Engineer: The target is curlin from an unclassified Halomonas, possibly just one domain of it: MKYLLLLACLLVTPTVFGNDLAIGSELEGNRASAGSNSAVIHQVGTSNRAISIQGGHGNSATIAQLGQSNRASVRQGAYGNEAAILQSGGYLRADITQSGASHNASIVQEGYDKEATINQLGVSGAAAVLQLGGDHTPISVTQFSRGRASIQVIQH

The starting design is a 69-residue minibinder: SSAAEALARLREILEVLRRFRRMLERYLEFAERSGDPEVERVLRRMIRGIDREIAEVEERIREAEEESS

Structure prediction before any mutation:
């Protein structure tokens, strides 16, 4: 029997914006060709920052940041994971962590002063967070999947 | 080789932008079926923004191809 585990966590952080960012001494170096990982980052505007850290093999990360002072982080381990972050606006923070295999995650943020986190464990999970309106409440999704689980969170 | 590297980078960026456009289109279809006009409006605005970036990158590719010929 296959269970769809829906876990949508609305995290209100009264004091701290995001954790300390991963130090980016390996920003370009984390595209090491071992294991056929792929990372593509496209930044338009000013002061956008992105980090992609890929272990294992067959992982894909794509990040597009359009605007100013946006921050994106992708961490992938094991294999076959796909992550996509699209930020359009300013002061947006997005973090994707995929532990395991064959996960698919996307974060889409429009506007300003928003924060989203996806953490996937297990195998074959799909998770999406869309922050498209005036609500600035941070969103955190943790998904444990044993097969083909899916969750989509739309905030507006 | 520098020109070839620049052209390869531009084509890679174009593919990424097209992937994001397809993803936004799927979300728009979902929002249309759900009858959520505020979400529809924002997604259409984002698609227009992506289309502007695609056009910009396509123009840079044409310029690079002409310089290489």
């Amino acid at each position: 029997m296959k269970y769809l585990l829906l876990l949508a966590c609305l995290l209100v952080t009264p004091t701290v914006f995001g954790n300390d960012l991963a130090i980016g001494s390996e920003l370009e170096g984390n595209r090491a060709s071992a294991g056929s990982n792929s990372a593509v980052i496209h930044q338009v505007g000013t002061s956008n920052r992105a980090i992609s850290i890929q272990g294992g093999h067959g992982n894909s990360a794509t990040i597009a940041q359009l605007g100013q002072s946006n921050r994106a982080s992708v961490r992938q381990g094991a294999y076959g994971n796909e992550a996509a972050i699209l930020q359009s606006g300013g002061y947006l923070r997005a973090d994707i962590t995929q532990s395991g295999a064959s996960h698919n995650a996307s974060i889409v943020q429009e506007g300003y002063d928003k924060e989203a986190t996806i953490n996937q464990l297990g195998v074959s999970g799909a998770a999406a967070v869309l922050q498209l309106g005036g609500d600035h409440t941070p969103i955190s999704v943790t998904q444990f999947s044993r097969g083909r689980a899916s969750i989509q969170v739309i905030q507006h | 080789s520098s020109a070839a590297e620049a052209l390869a980078r531009l084509r890679e960026i174009l593919e990424v932008l097209r992937r994001f456009r397809r993803m936004l289109e799927r979300y728009l279809e979902f929002a249309e079926r759900s009858g959520d006009p505020e979400v529809e409006r924002v997604l259409r605005r984002m698609i227009r923004g992506i289309d502007r970036e695609i056009a910009e990158v396509e123009e840079r590719i044409r310029e690079a191809e002409e310089e290489s010929s």

Where does it sit?

Analyst: Its two helices lie across the target's strands. Helix 1 covers target V40, H42, T62, A64, A84, I85, L86, S106, L130 and I154; helix 2 reaches V44, L66, L86, V108, E110, L132 and the loop residue H156. All structures and binding effects here are computed, not measured.

Engineer: What does the binder replacement pair R45G+I50L do, in helix 2?

Analyst: It ranks about level with the start, which stays the running best. Glycine gives up the salt bridge to target E110, while L50 rests more fully against target L86. These effects may cancel, or both may be minor.

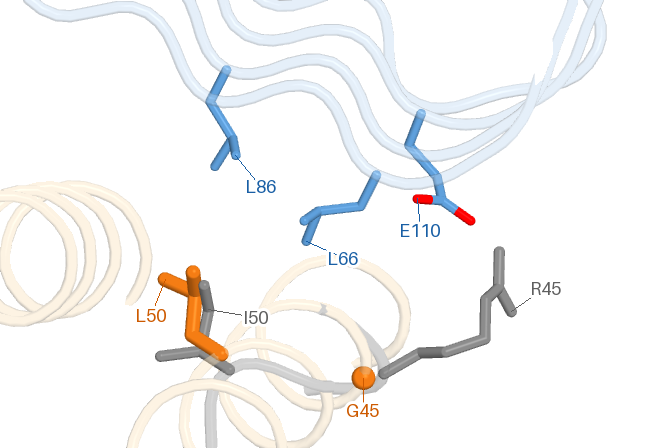
R45G+I50L near target L66, L86 and E110, with old side chains gray, new ones orange and target residues blue. Dashes in these pictures mark polar contacts in a single prediction; the text follows the consensus of the predictions, so the two can differ.

Engineer: And E12T+I13K, in helix 1?

Analyst: That candidate ranks worse. T12 still meets target V40, but K13 only grazes target H42, which isoleucine lay against. Losing that nonpolar cover may be the cost, though neither replacement is isolated.

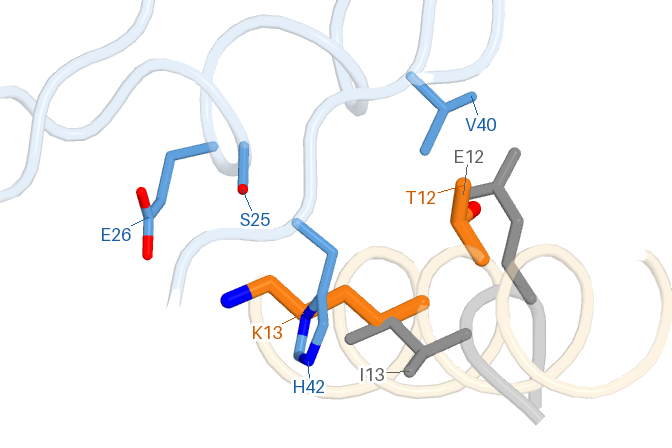
E12T+I13K near target V40 and H42.

Engineer: What about F30Q, late in helix 1?

Analyst: It ranks better and becomes the running best. Phenylalanine leaned on target I154; glutamine just brushes I154 and Q152. A polar side chain may suit this edge of the site, but no new bond explains the gain.

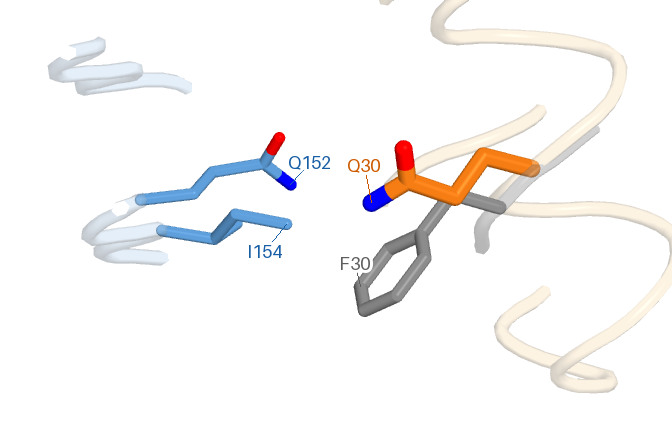
F30Q near target Q152 and I154.

Engineer: Next is Y27D+V39I, one in each helix.

Analyst: This ranks far worse, with no reliable placement on the target. Y27 hydrogen-bonded to target S106 and covered L130, while V39 met target H156. A short, charged aspartate seems a poor cover for leucine, although I39 could contribute.

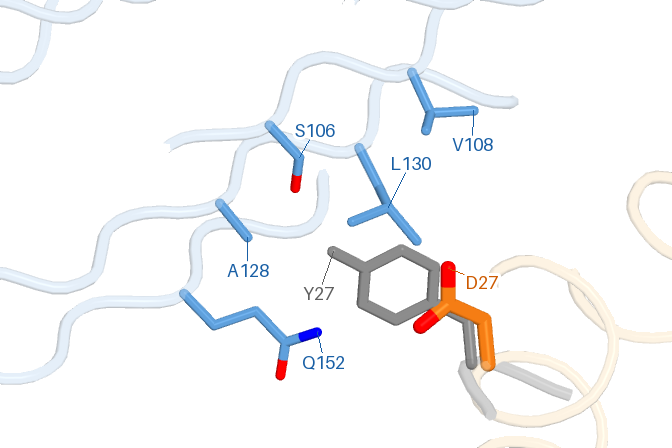
Y27D near target S106, V108 and L130.

Engineer: How does L24A fare, in helix 1?

Analyst: Far worse, and the binding arrangement becomes uncertain. L24 sat against target L86, and alanine is probably too short to fill that space. As a lone replacement, it ties the loss to position 24.

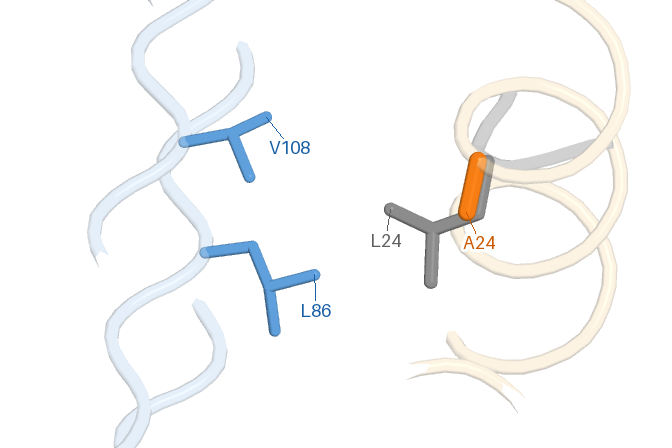
L24A near target L86 and V108.

Engineer: Then R19E+M46L, across both helices?

Analyst: The ranking hardly moves, so the running best stands. Position 19 skims target T62 either way. L46 keeps target E110 but loses methionine's reach to L86 and V108, and binder M23 leaves V108. A new salt bridge between binder E12 and target R31 may compensate.

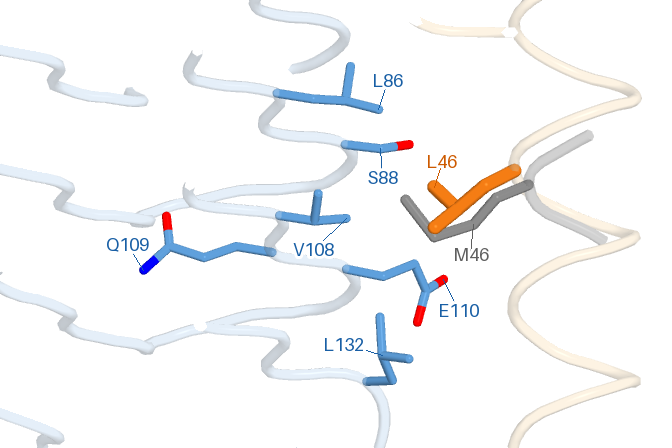
M46L near target L86, V108 and E110.

Engineer: What happens with V42S+G49R, in helix 2?

Analyst: It ranks far better and is the new running best, with F30Q carried along. Serine retains valine's contact with target L132 but drops E110. Where glycine had no lasting contact, arginine lies against target L66, and binder E12 now settles on V40. Arginine's long stem covering a leucine is a plausible reason, but the credit belongs to the pair.

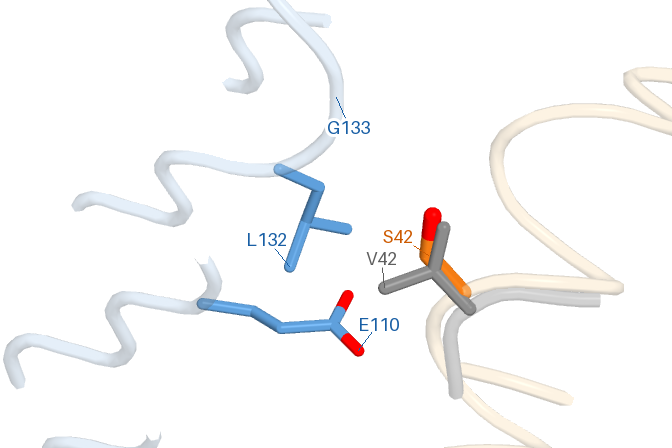
V42S near target E110, L132 and G133.

Engineer: And F20I+Y27H, both in helix 1?

Analyst: The candidate ranks far worse, and the binder shifts. I20 keeps target T62, A64 and L86 but loses A84 and I85. H27 preserves tyrosine's contacts and adds a hydrogen bond to target Q152, so suspicion falls mainly on losing the broad ring at 20.

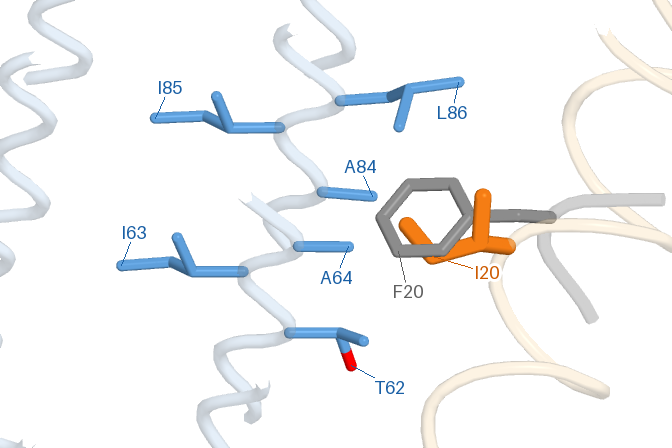
F20I near target T62, A64, A84, I85 and L86.

Engineer: What of I13Y in helix 1 with E53M in helix 2?

Analyst: I13Y+E53M ranks far worse, with a displaced binder. Tyrosine still meets target H42, but methionine trades glutamate's hydrogen bond to H42 and contact with V44 for L66. Binder L17 also leaves H42, I50 leaves L86, and Y27 loses its bond to S106. Extra bulk or the missing polar anchor could be responsible.

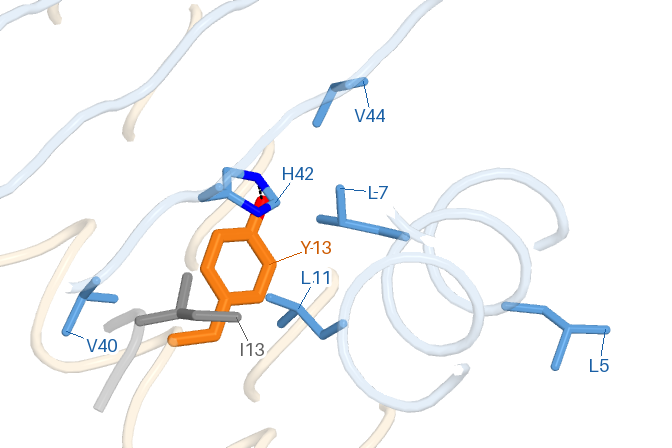
I13Y near target V40, H42 and V44.

Engineer: How about L17M+Y27R, in helix 1?

Analyst: It roughly ties with the running best and is not kept. M17 meets target H42 as leucine did. R27 still covers target L130 and hydrogen-bonds to Q152 instead of S106, suggesting that a long side chain with a polar tip can stand in for tyrosine.

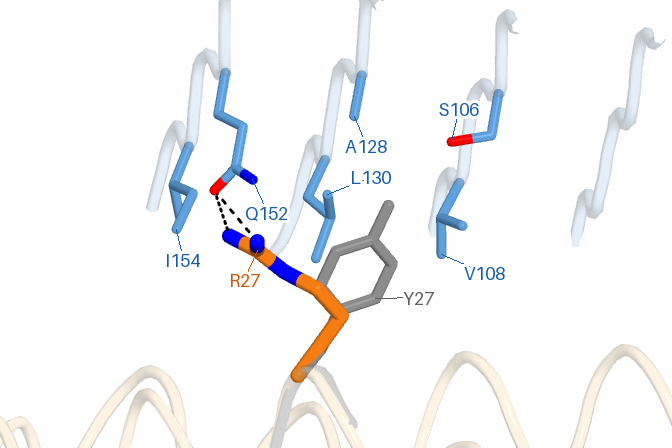
Y27R near target S106, L130 and Q152.

Engineer: And E5I+E12Q, early in helix 1?

Analyst: This ranks better and takes over as the running best. Position 5 has no persistent target contact before or after, and Q12 meets target V40 as glutamate did. Removing two negative charges might help, but the contacts don't explain the gain.

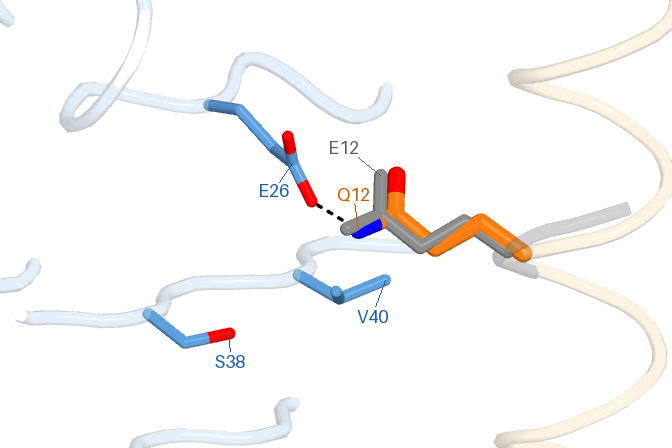
E12Q near target E26, S38 and V40.

Engineer: What does R9D+F20L do in that helix?

Analyst: It ranks far worse. Position 9 stays clear of the target, while L20 holds only target T62, losing A64, A84, I85 and L86. Binder E53 also leaves V44. As with isoleucine, the smaller side chain seems unable to span this patch, though the charge reversal at 9 may matter too.

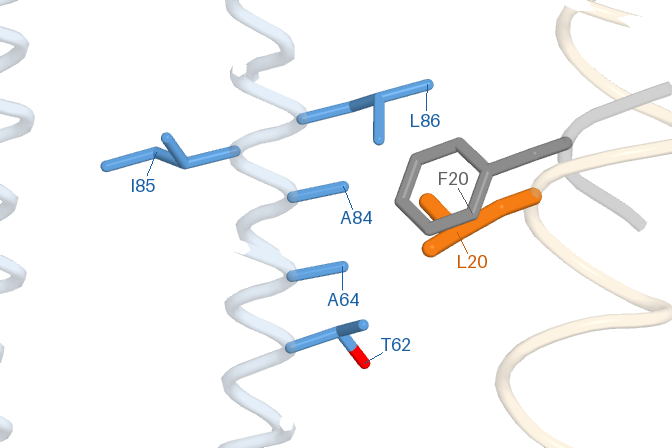
F20L near target T62, A64, A84, I85 and L86.

Engineer: Now L24K+E38L, in helices 1 and 2?

Analyst: Far worse than the running best, and no dependable pose emerges. Lysine puts a charge where leucine met target L86, and L38 cannot make glutamate's hydrogen bond to target H156. Either could hurt.

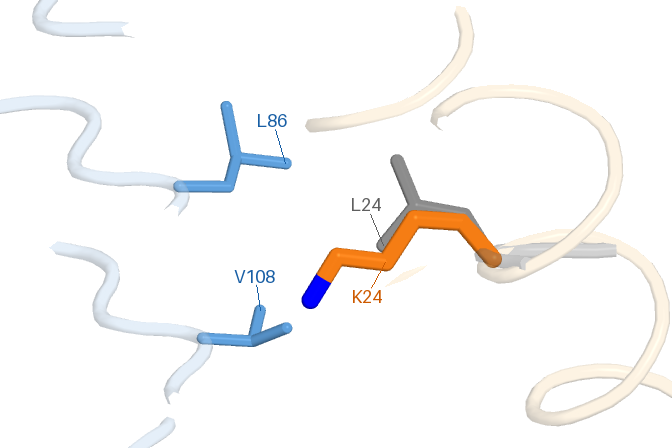
L24K, laid onto the earlier design's pose, near target L86 and V108.

Engineer: And L24E+I50L, again spanning both helices?

Analyst: The pair ranks far worse, although both positions still touch target L86. Since I50L appeared earlier in a neutral candidate, the likelier cause is a carboxylate against a hydrophobic surface.

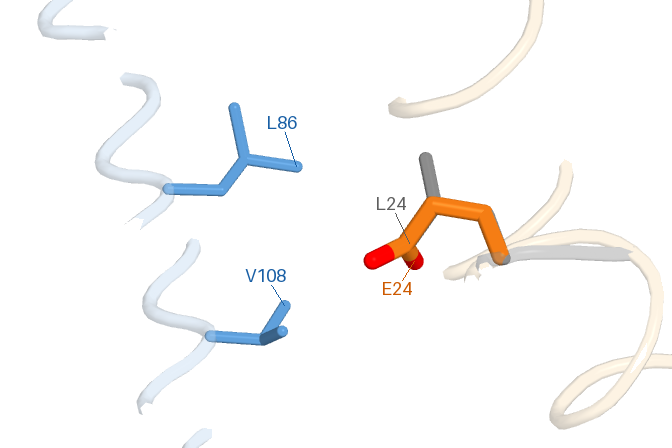
L24E near target L86 and V108.

Engineer: Where does R9T+Q30L, in helix 1, land?

Analyst: It ranks worse. Position 9 still makes no stable contact. L30 grazes target Q152 but no longer I154, and binder Y27 loses its hydrogen bond to S106. That fits a polar preference at 30, without excluding an effect of T9.

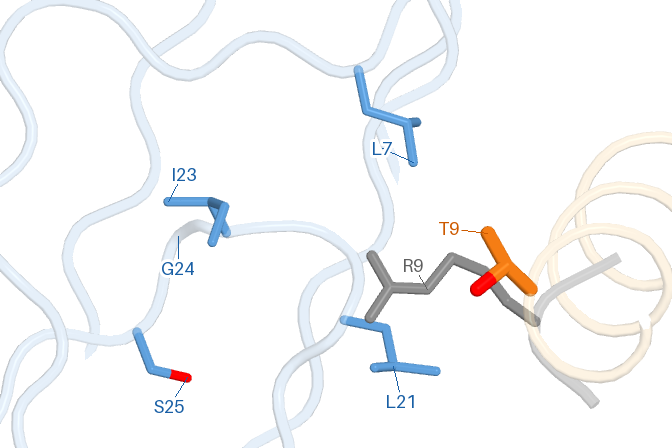
R9T near target L21, I23, G24 and S25.

Engineer: And R9K+L24A, in the same helix?

Analyst: It ranks far worse. K9 only skims target S25 and E28, while A24 and binder I50 both lose target L86. New hydrogen bonds, from binder Q30 to Q152 and from R49 to S88 and the L66 backbone, do not rescue it. L24A alone already did comparable harm.

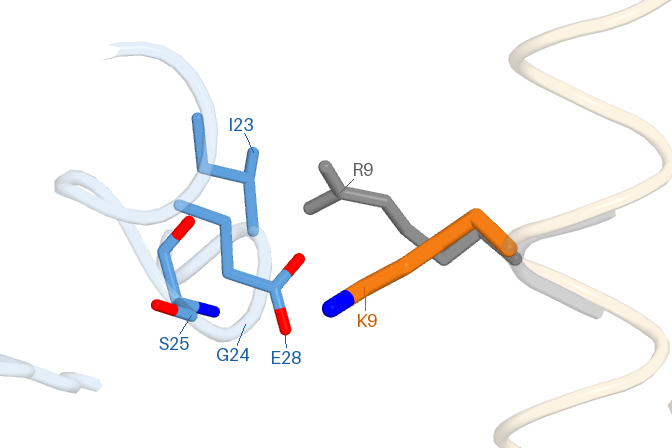
R9K near target S25 and E28.

Engineer: Which design comes out on top?

Analyst: The one carrying E5I+E12Q+F30Q+V42S+G49R, which ranks far better than the start and has a confidently predicted interface: SSAAIALARLRQILEVLRRFRRMLERYLEQAERSGDPEVERSLRRMIRRIDREIAEVEERIREAEEESS

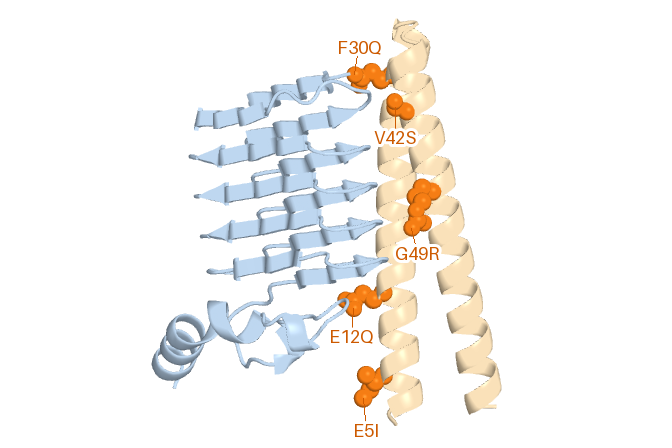
The whole final complex, with the target pale blue, the binder pale orange and side chains that differ from the start as orange spheres.

Engineer: So what does this target want from a binder?

Analyst: The predictions favor a hydrophobic center around target L86, with leucine at binder position 24 and phenylalanine at 20 spanning T62, A64, A84, I85 and L86. Binder M23, M46 and I50 complete the cover of V108 and L86.

Around that center, they favor I13 and E53 at target H42, and tyrosine or arginine at 27 to cover L130 while offering a hydrogen bond. Glutamine suits position 30. S42 with R49, which reaches target L66, helps as a pair, as does I5 with Q12.

The clearest thing to avoid is shrinking position 24. Charge at 24, smaller aliphatic side chains at 20 and aspartate at 27 also look unfavorable, though each comes with a second replacement. Added hydrogen bonds at the rim do not appear to make up for a weakened center.